# Antibody variants against a Filimonas zeae protein

The target was a carboxypeptidase-like regulatory domain-containing protein from Filimonas zeae, possibly a single domain of it. The site comprised strands, loops and a little helix. All structures and binding effects were computed from modelled interfaces, not measured.

Target: MLSGHVTTIYGAPLAGVQVNVVGYNLQTYTDGQGFYLFTNVPAAATKLFFNFIGYYPYEYLLNPFSHIYNLEMEWYTDEEWIFGSKKNNLVN

Starting antibody Fv: VH: QVQLQESGPGLVAPSQSLSITCTVSGFSDDSYFVNWVRQPPGKGLEWLGMIFDDGRTLYNSALKSRLSISKDNSKSQVFLKMNSLHTDDTARYYCARVKKNSLEYWGQGTTLTVSS VL: DIVLTQSPASLSASVGETVTITCRASGNLYNVAAWYQQKQGKSPQLLVYSGTNLADGVPSRFSGSGSGTQYSLKINSLQPEDFGSYYCQHKFMRPITFGGGTKLEIK

Backbone model:
Amino acid sequence: MLSGHVTTIYGAPLAGVQVNVVGYNLQTYTDGQGFYLFTNVPAAATKLFFNFIGYYPYEYLLNPFSHIYNLEMEWYTDEEWIFGSKKNNLVN
Amino acid sequence: QVQLQESGPGLVAPSQSLSITCTVSGFSDDSYFVNWVRQPPGKGLEWLGMIFDDGRTLYNSALKSRLSISKDNSKSQVFLKMNSLHTDDTARYYCARVKKNSLEYWGQGTTLTVSS
Amino acid sequence: DIVLTQSPASLSASVGETVTITCRASGNLYNVAAWYQQKQGKSPQLLVYSGTNLADGVPSRFSGSGSGTQYSLKINSLQPEDFGSYYCQHKFMRPITFGGGTKLEIK
């Protein structure tokens, strides 16, 4: 099982955030409390990918010793949108 | 059932300003992200910008200097304003609401003609 | 920036045929692609979200597939009501960018 909570950088829950297991056709969405859950995750899975429209996407490396992955997501400011990238762990 | 309806002036002269209203109805929650999309006659879809629940906005960088998006939560309305209109701004203008990280709910659209 | 190249730009097919529309991205989309249908004179409608998930009310003859940089929309057993324009969309790095569209005409 993998689970966690997704919030804004101010701690407010983010509902509807898409969470993908990278390399598999396996995804879920956060609920009204920002909670997501994968009941079955392939043992070979190495990454989760978090995406929400208007927010900077994030790739999380899986650790065999952790089943909980919490994330604070940051929205694009208009300036950051124009310049593209942010300091988060993005695949580029 | 969620509905969005755009209303605007229809015909506008070049160099004038556009204001289009998106009225959102038919749902019980207050949280929504509204996007504006336009489509010139016979052409594809072009994203214009969006407004978040808290009033923050993002704009298409090519149009940013001419665009303003705002909302009035008490009336469930979102406004698109565009200044310095050109004939190339002739298009059908849509508002759409995000769900499932996608534009799930679309209005009927309203046509703007910019004629010199 | 991720550029979407949608192909073909137009397509003619008969009722009952199977067609495939492709969307190629300049970078990995991580299965966050979406597909929209627009019938002539109508608003766009969401068909597929998250690469493969059908939106509510979409017939099972539609399917989305792909990963990484290439995504496809397949329509099995084409019906008269399926003609129109189809657009792919990505949300990676920027909120919204649409592909150029594919016009599907029924012979």

Numbering is sequential along each chain, and residues without a chain label belong to the target. Each variant was made from, and compared with, the template, the best design up to that point.

## 1. CDR-H3 and CDR-L1

The variant with heavy-chain V98->I and light-chain V32->L was predicted to bind worse. Both mutations enlarged aliphatic side chains, but neither this variant nor the starting design could be placed reliably on the target.

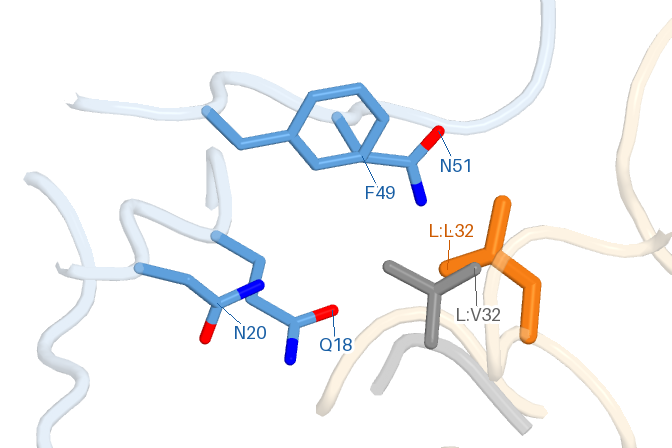
Light-chain V32->L near Q18, N20, F49 and N51, with the old side chain gray, the new one orange and target residues blue. These views use one predicted model apiece and draw its polar contacts as dashes; only those that persist from model to model count as bonds in the text.

## 2. CDR-H3, CDR-L1 and CDR-L2

Next to the template, the variant with heavy-chain V98->I and light-chain Y30->G and S50->Y had weaker predicted binding. One ring was removed and another added, but the binding mode stayed uncertain.

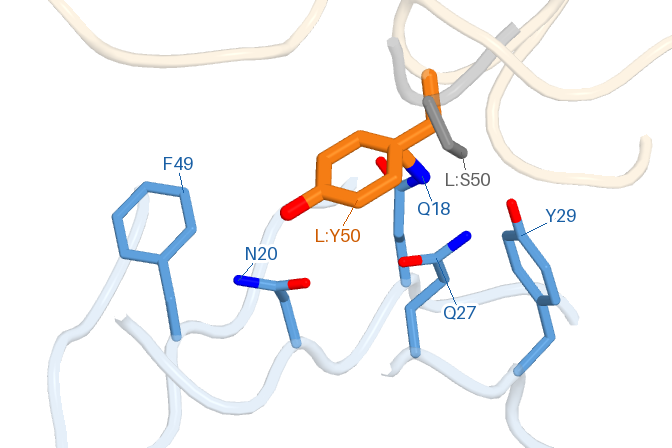
Light-chain S50->Y near Q18, Q27 and Y29.

## 3. CDR-H2, CDR-L1 and CDR-L3

The sequence containing heavy-chain F52->Y and light-chain Y30->R and P95->L was predicted to bind more loosely. No dependable contacts were available to explain this.

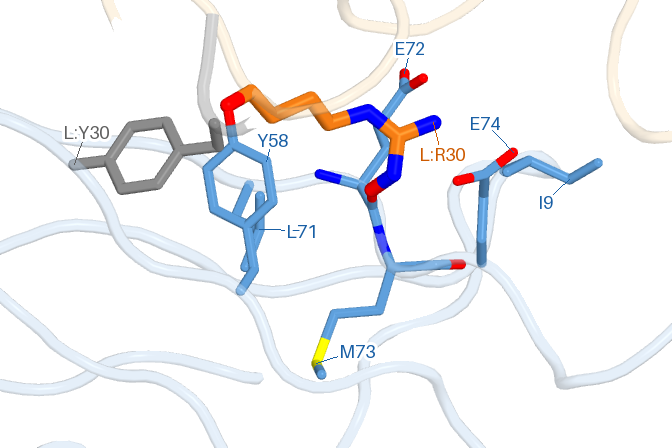
Light-chain Y30->R near Y58, E72 and E74, with the old binder overlaid on the new pose.

## 4. CDR-H2 and CDR-H3

Heavy-chain R56->Y, Y59->F and N101->Y together worsened predicted binding. The added aromatic surface produced no well-defined pose, and the starting design remained the template.

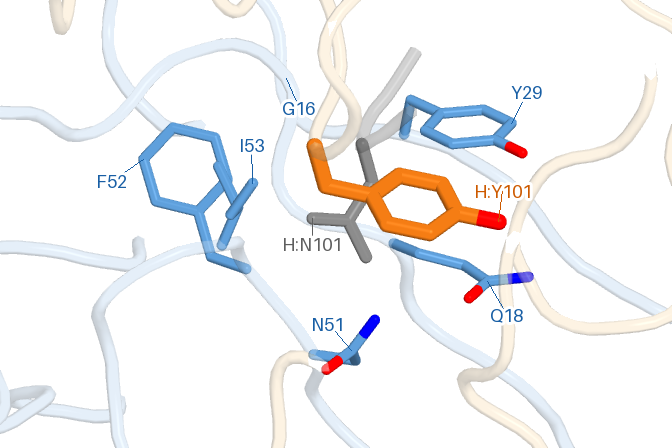
Heavy-chain N101->Y near Q18, Y29 and I53.

## 5. CDR-H3 and CDR-L3

Against the template, the variant with heavy-chain K100->E and light-chain K91->A and P95->T was predicted to bind far better, and replaced it. A credible pose emerged. Heavy-chain E100 packed against Y29, light-chain A91 contacted I53 and hydrogen-bonded through its backbone to N51, and light-chain T95 grazed I53. Removing long, charged lysines may have let the loops approach this uncharged surface, although no mutation was tested alone.

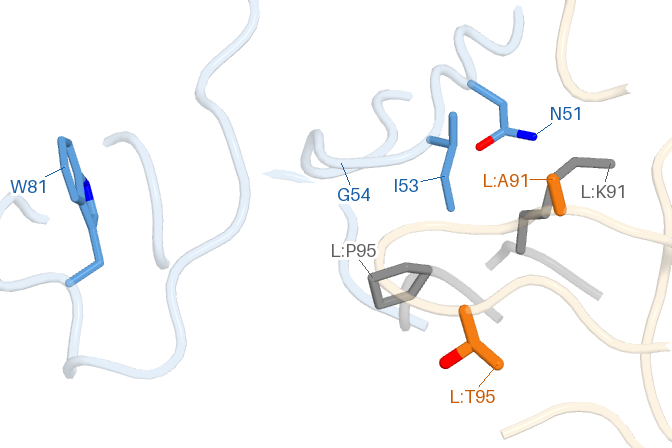
Light-chain K91->A and P95->T near N51, I53 and G54.

## 6. CDR-H2

The sequence containing heavy-chain F52->Q and R56->F had looser predicted binding. Heavy-chain F52 had packed against I53 and G54, whereas the glutamine only brushed that loop and W75. Both side chains at heavy-chain 56 rested on W75, so lost hydrophobic packing at heavy-chain 52 seemed the likelier cause.

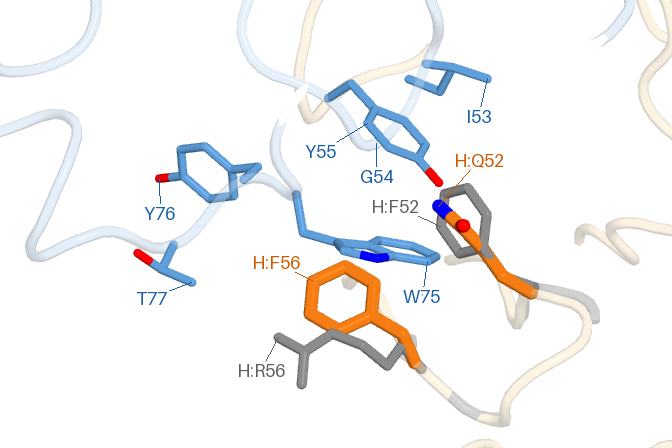
Heavy-chain R56->F and F52->Q near I53, G54 and W75.

## 7. CDR-L1

The light-chain N31->Y and V32->N variant was predicted to bind better and became the template. Light-chain 31 traded a hydrogen bond to the Y24 backbone for ring packing across Y24, N25 and Q27. Light-chain 32 stopped packing on Q18, only skimming it and N51.

Hydrogen bonds formed from the light-chain Y30 backbone to Q18 and from light-chain T52 to N25. These gains apparently outweighed the loss of heavy-chain N101 hydrogen bonds to Q18 and I53, and of light-chain S50 packing on Y29.

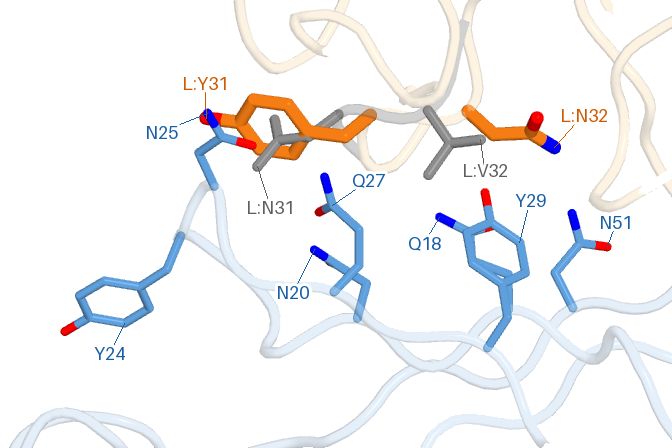
Light-chain N31->Y and V32->N near Q18, Y24, N25 and Q27.

## 8. CDR-H2 and CDR-L3

Next to the template, the variant with heavy-chain R56->L and light-chain M93->Y was predicted to bind about equally well, and was not kept. The leucine still packed on W75 but could not replace arginine's hydrogen bond to Y55. The tyrosine preserved the backbone hydrogen bond to G54 and spread its packing from Y56 and P57 to Y55, Y76 and W81. Loss and gain may have cancelled.

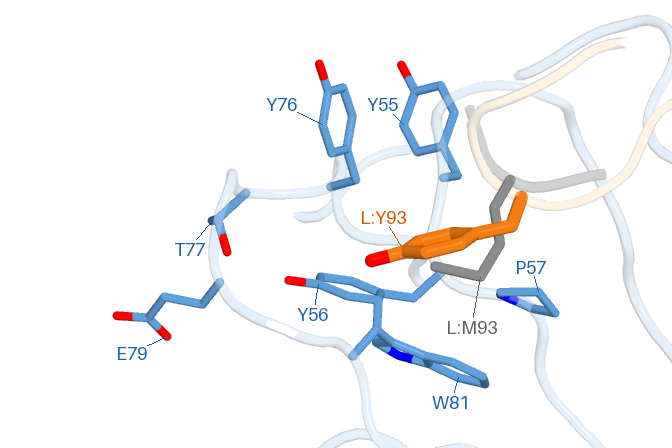
Light-chain M93->Y near Y55, Y56, P57, Y76 and W81.

## 9. CDR-H2 and CDR-L1

The sequence containing heavy-chain F52->L and light-chain Y31->K was predicted to bind far more loosely. The leucine held W75 but lost I53, and the lysine exchanged packing on Y24, N25 and Q27 for a hydrogen bond to N25. Heavy-chain L58 also left I53, and hydrogen bonds to Y55 and E59 disappeared. Removing both rings probably loosened the wider interface.

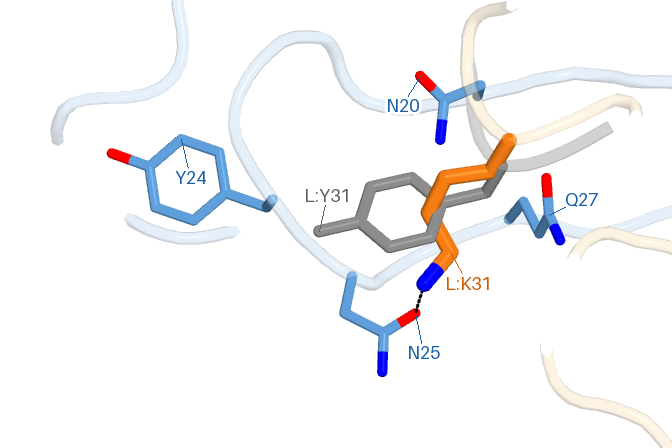
Light-chain Y31->K near Y24, N25 and Q27.

## 10. CDR-H2 and CDR-L1

Heavy-chain L58->F with light-chain Y31->W made predicted binding far worse. The tryptophan kept the tyrosine's contacts and added G23. The phenylalanine, however, shifted from I53 and W75 to Y76 while retaining G54, and heavy-chain R56 lost its hydrogen bond to Y55. This suggested a poor fit at heavy-chain 58, without clearing the tryptophan.

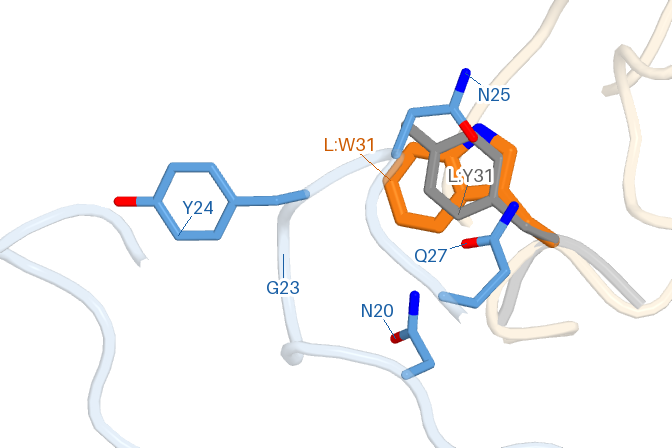
Light-chain Y31->W near G23, Y24, N25 and Q27.

## 11. CDR-H3 and CDR-L1

Compared with the template, the variant with heavy-chain V98->L and light-chain A33->L had better predicted binding and was carried forward. Neither original residue steadily touched the target, and afterward only heavy-chain L98 reached it, lightly, at I53. The contacts explained little; improved packing within the antibody was one possibility.

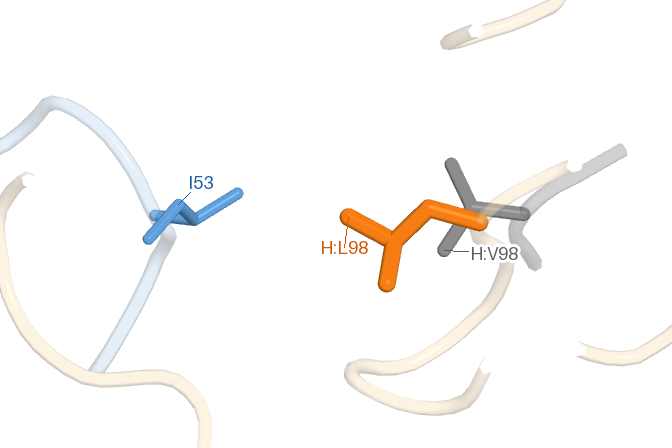
Heavy-chain V98->L near I53.

## 12. CDR-H2 and CDR-L1

The sequence containing heavy-chain L58->V and light-chain Y31->I was expected to bind much more loosely. The valine retained W75 but lost I53 and G54, while the isoleucine retained only Q27. These smaller, beta-branched side chains apparently could not span their patches, and new hydrogen bonds elsewhere to Y29 and Q27 did not compensate.

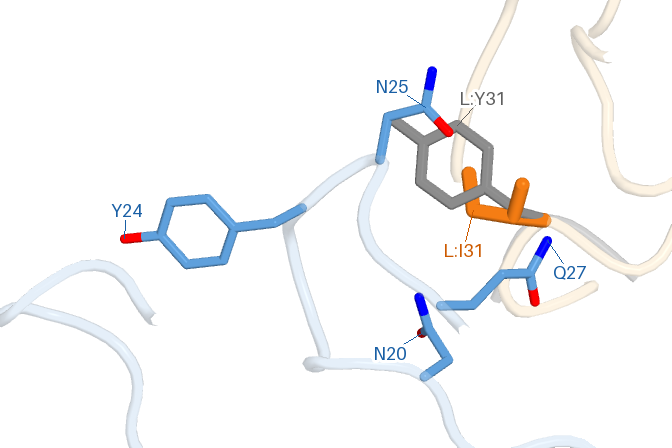
Light-chain Y31->I near Y24, N25 and Q27.

## 13. CDR-H2

The heavy-chain R56->W and L58->Y variant was predicted to bind far worse. The tryptophan packed on N89, abandoning Y55 and W75. The tyrosine hydrogen-bonded to the G54 and Y76 backbones but gave up I53 and W75. Both rings may have been too bulky to sit against W75.

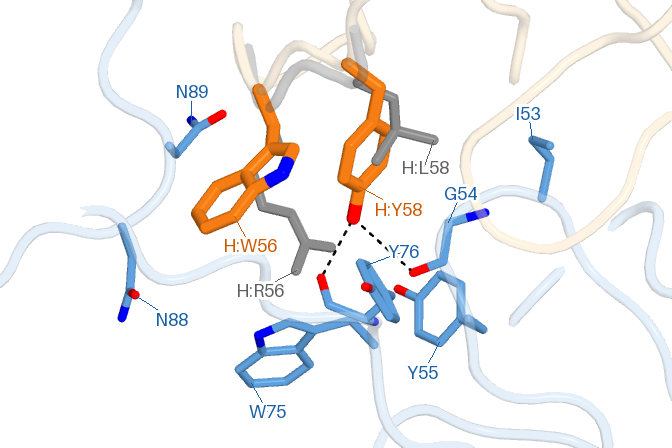
Heavy-chain R56->W and L58->Y near I53, G54, W75, Y76 and N89.

## 14. CDR-H1, CDR-L1 and CDR-L2

Next to the template, the variant with heavy-chain F33->Y and light-chain Y30->R and S50->Y showed weaker predicted binding. Heavy-chain 33 still packed on target F52. The arginine formed a salt bridge with E59 but lost V22. Light-chain Y50 packed on Q18 and Y29, forfeiting the serine's hydrogen bonds to Q27 and Y29, and light-chain T52 lost its bond to N25. Disruption of this polar network plausibly contributed.

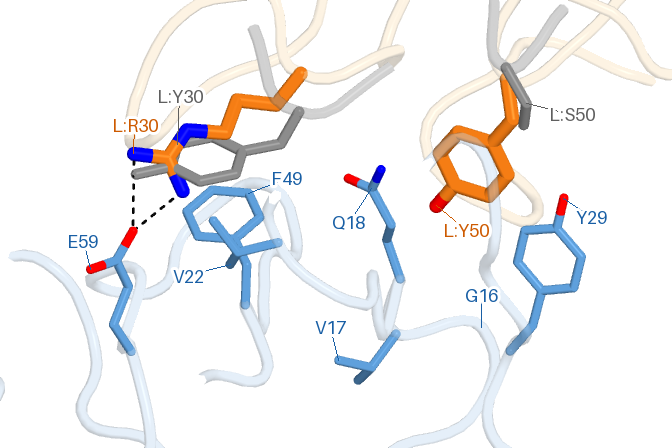
Light-chain Y30->R and S50->Y near Q18, V22, Y29 and E59.

## 15. CDR-H3, CDR-L1 and CDR-L3

The sequence containing heavy-chain N101->L and light-chain Y30->R and R94->V had essentially unchanged predicted affinity and was not retained. The leucine turned faint contacts with Q18, Y29 and I53 into packing. Light-chain R30 kept V22 and F49, replacing a hydrogen bond to E59 with a salt bridge. The valine kept Y76 but lost the D78 salt bridge, perhaps offsetting those gains.

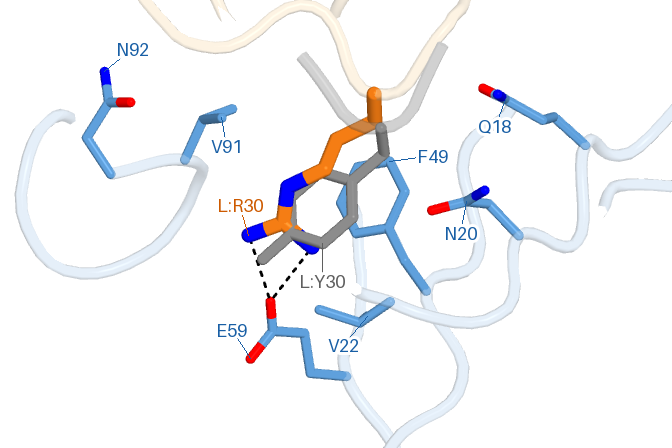
Light-chain Y30->R near Q18, V22, F49 and E59.

## 16. CDR-H2 and CDR-L1

Heavy-chain M50->I with light-chain Y31->F left predicted binding about the same, and the template stood. The phenylalanine reproduced the packing on Y24, N25 and Q27, suggesting that the hydroxyl was dispensable. Heavy-chain 50 lost I53 and light-chain M93 lost Y56, at little apparent cost.

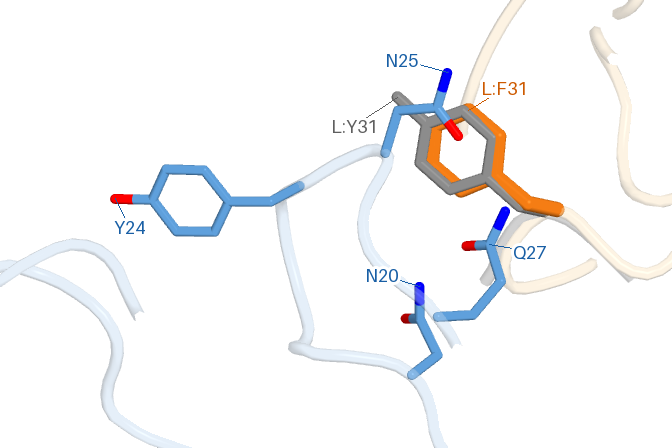
Light-chain Y31->F near Y24, N25 and Q27.

## 17. CDR-L1, CDR-L2 and CDR-L3

Against the template, the light-chain N32->K, T52->V and F92->I variant was predicted to bind far worse. Its pose became unreliable. The original residues had, respectively, brushed Q18 and N51, hydrogen-bonded to N25 and packed on P57. The added charge, missing hydroxyl or missing ring could each have been responsible.

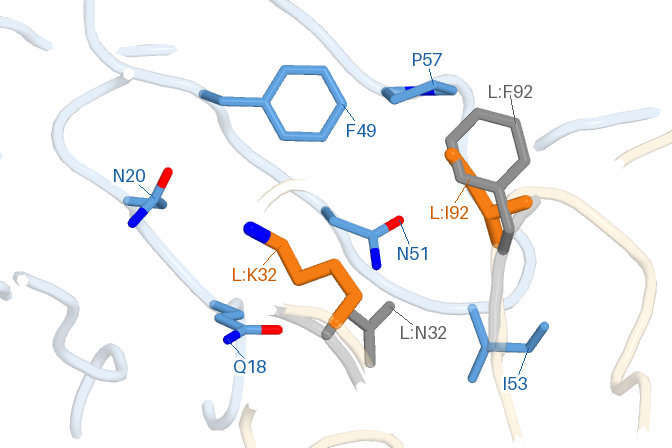
Light-chain F92->I and N32->K near Q18, N51 and P57.

## Best design and target preferences

Variant 11 was the best overall, with a confidently modelled interface and far better predicted binding than the start. It carried heavy-chain V98->L and K100->E, and light-chain N31->Y, V32->N, A33->L, K91->A and P95->T.

Final sequence: VH: QVQLQESGPGLVAPSQSLSITCTVSGFSDDSYFVNWVRQPPGKGLEWLGMIFDDGRTLYNSALKSRLSISKDNSKSQVFLKMNSLHTDDTARYYCARLKENSLEYWGQGTTLTVSS VL: DIVLTQSPASLSASVGETVTITCRASGNLYYNLAWYQQKQGKSPQLLVYSGTNLADGVPSRFSGSGSGTQYSLKINSLQPEDFGSYYCQHAFMRTITFGGGTKLEIK

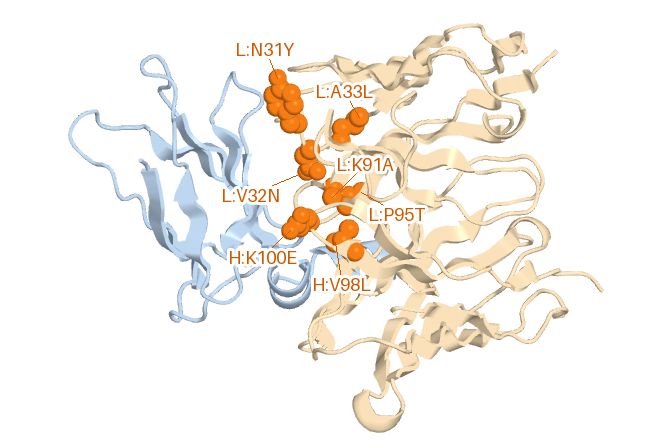
The final complex, with the target pale blue, the binder pale orange and side chains that differ from the start as orange spheres.

Because mutations came in groups, individual preferences were inferences. Around I53, G54 and W75, the predictions favored phenylalanine at heavy-chain 52 and leucine at heavy-chain 58. Across Y24, N25 and Q27, they favored tyrosine or phenylalanine at light-chain 31, with small hydroxyl side chains at light-chain 50 and 52 for neighboring hydrogen bonds.

Light-chain 30 accepted tyrosine or arginine, both able to pack on F49 and reach E59. Light-chain A91, F92 and M93 engaged N51, G54 and P57 through backbone bonds and packing, while heavy-chain E100 lay against Y29. Heavy-chain K64 and light-chain R94 paired with D78, although the latter seemed replaceable.

The predictions disfavored variants with lysine at heavy-chain 100 or light-chain 31, 32 or 91, rings at heavy-chain 56 or 58 or light-chain 50, and side chains too short to span the I53 and W75 patch.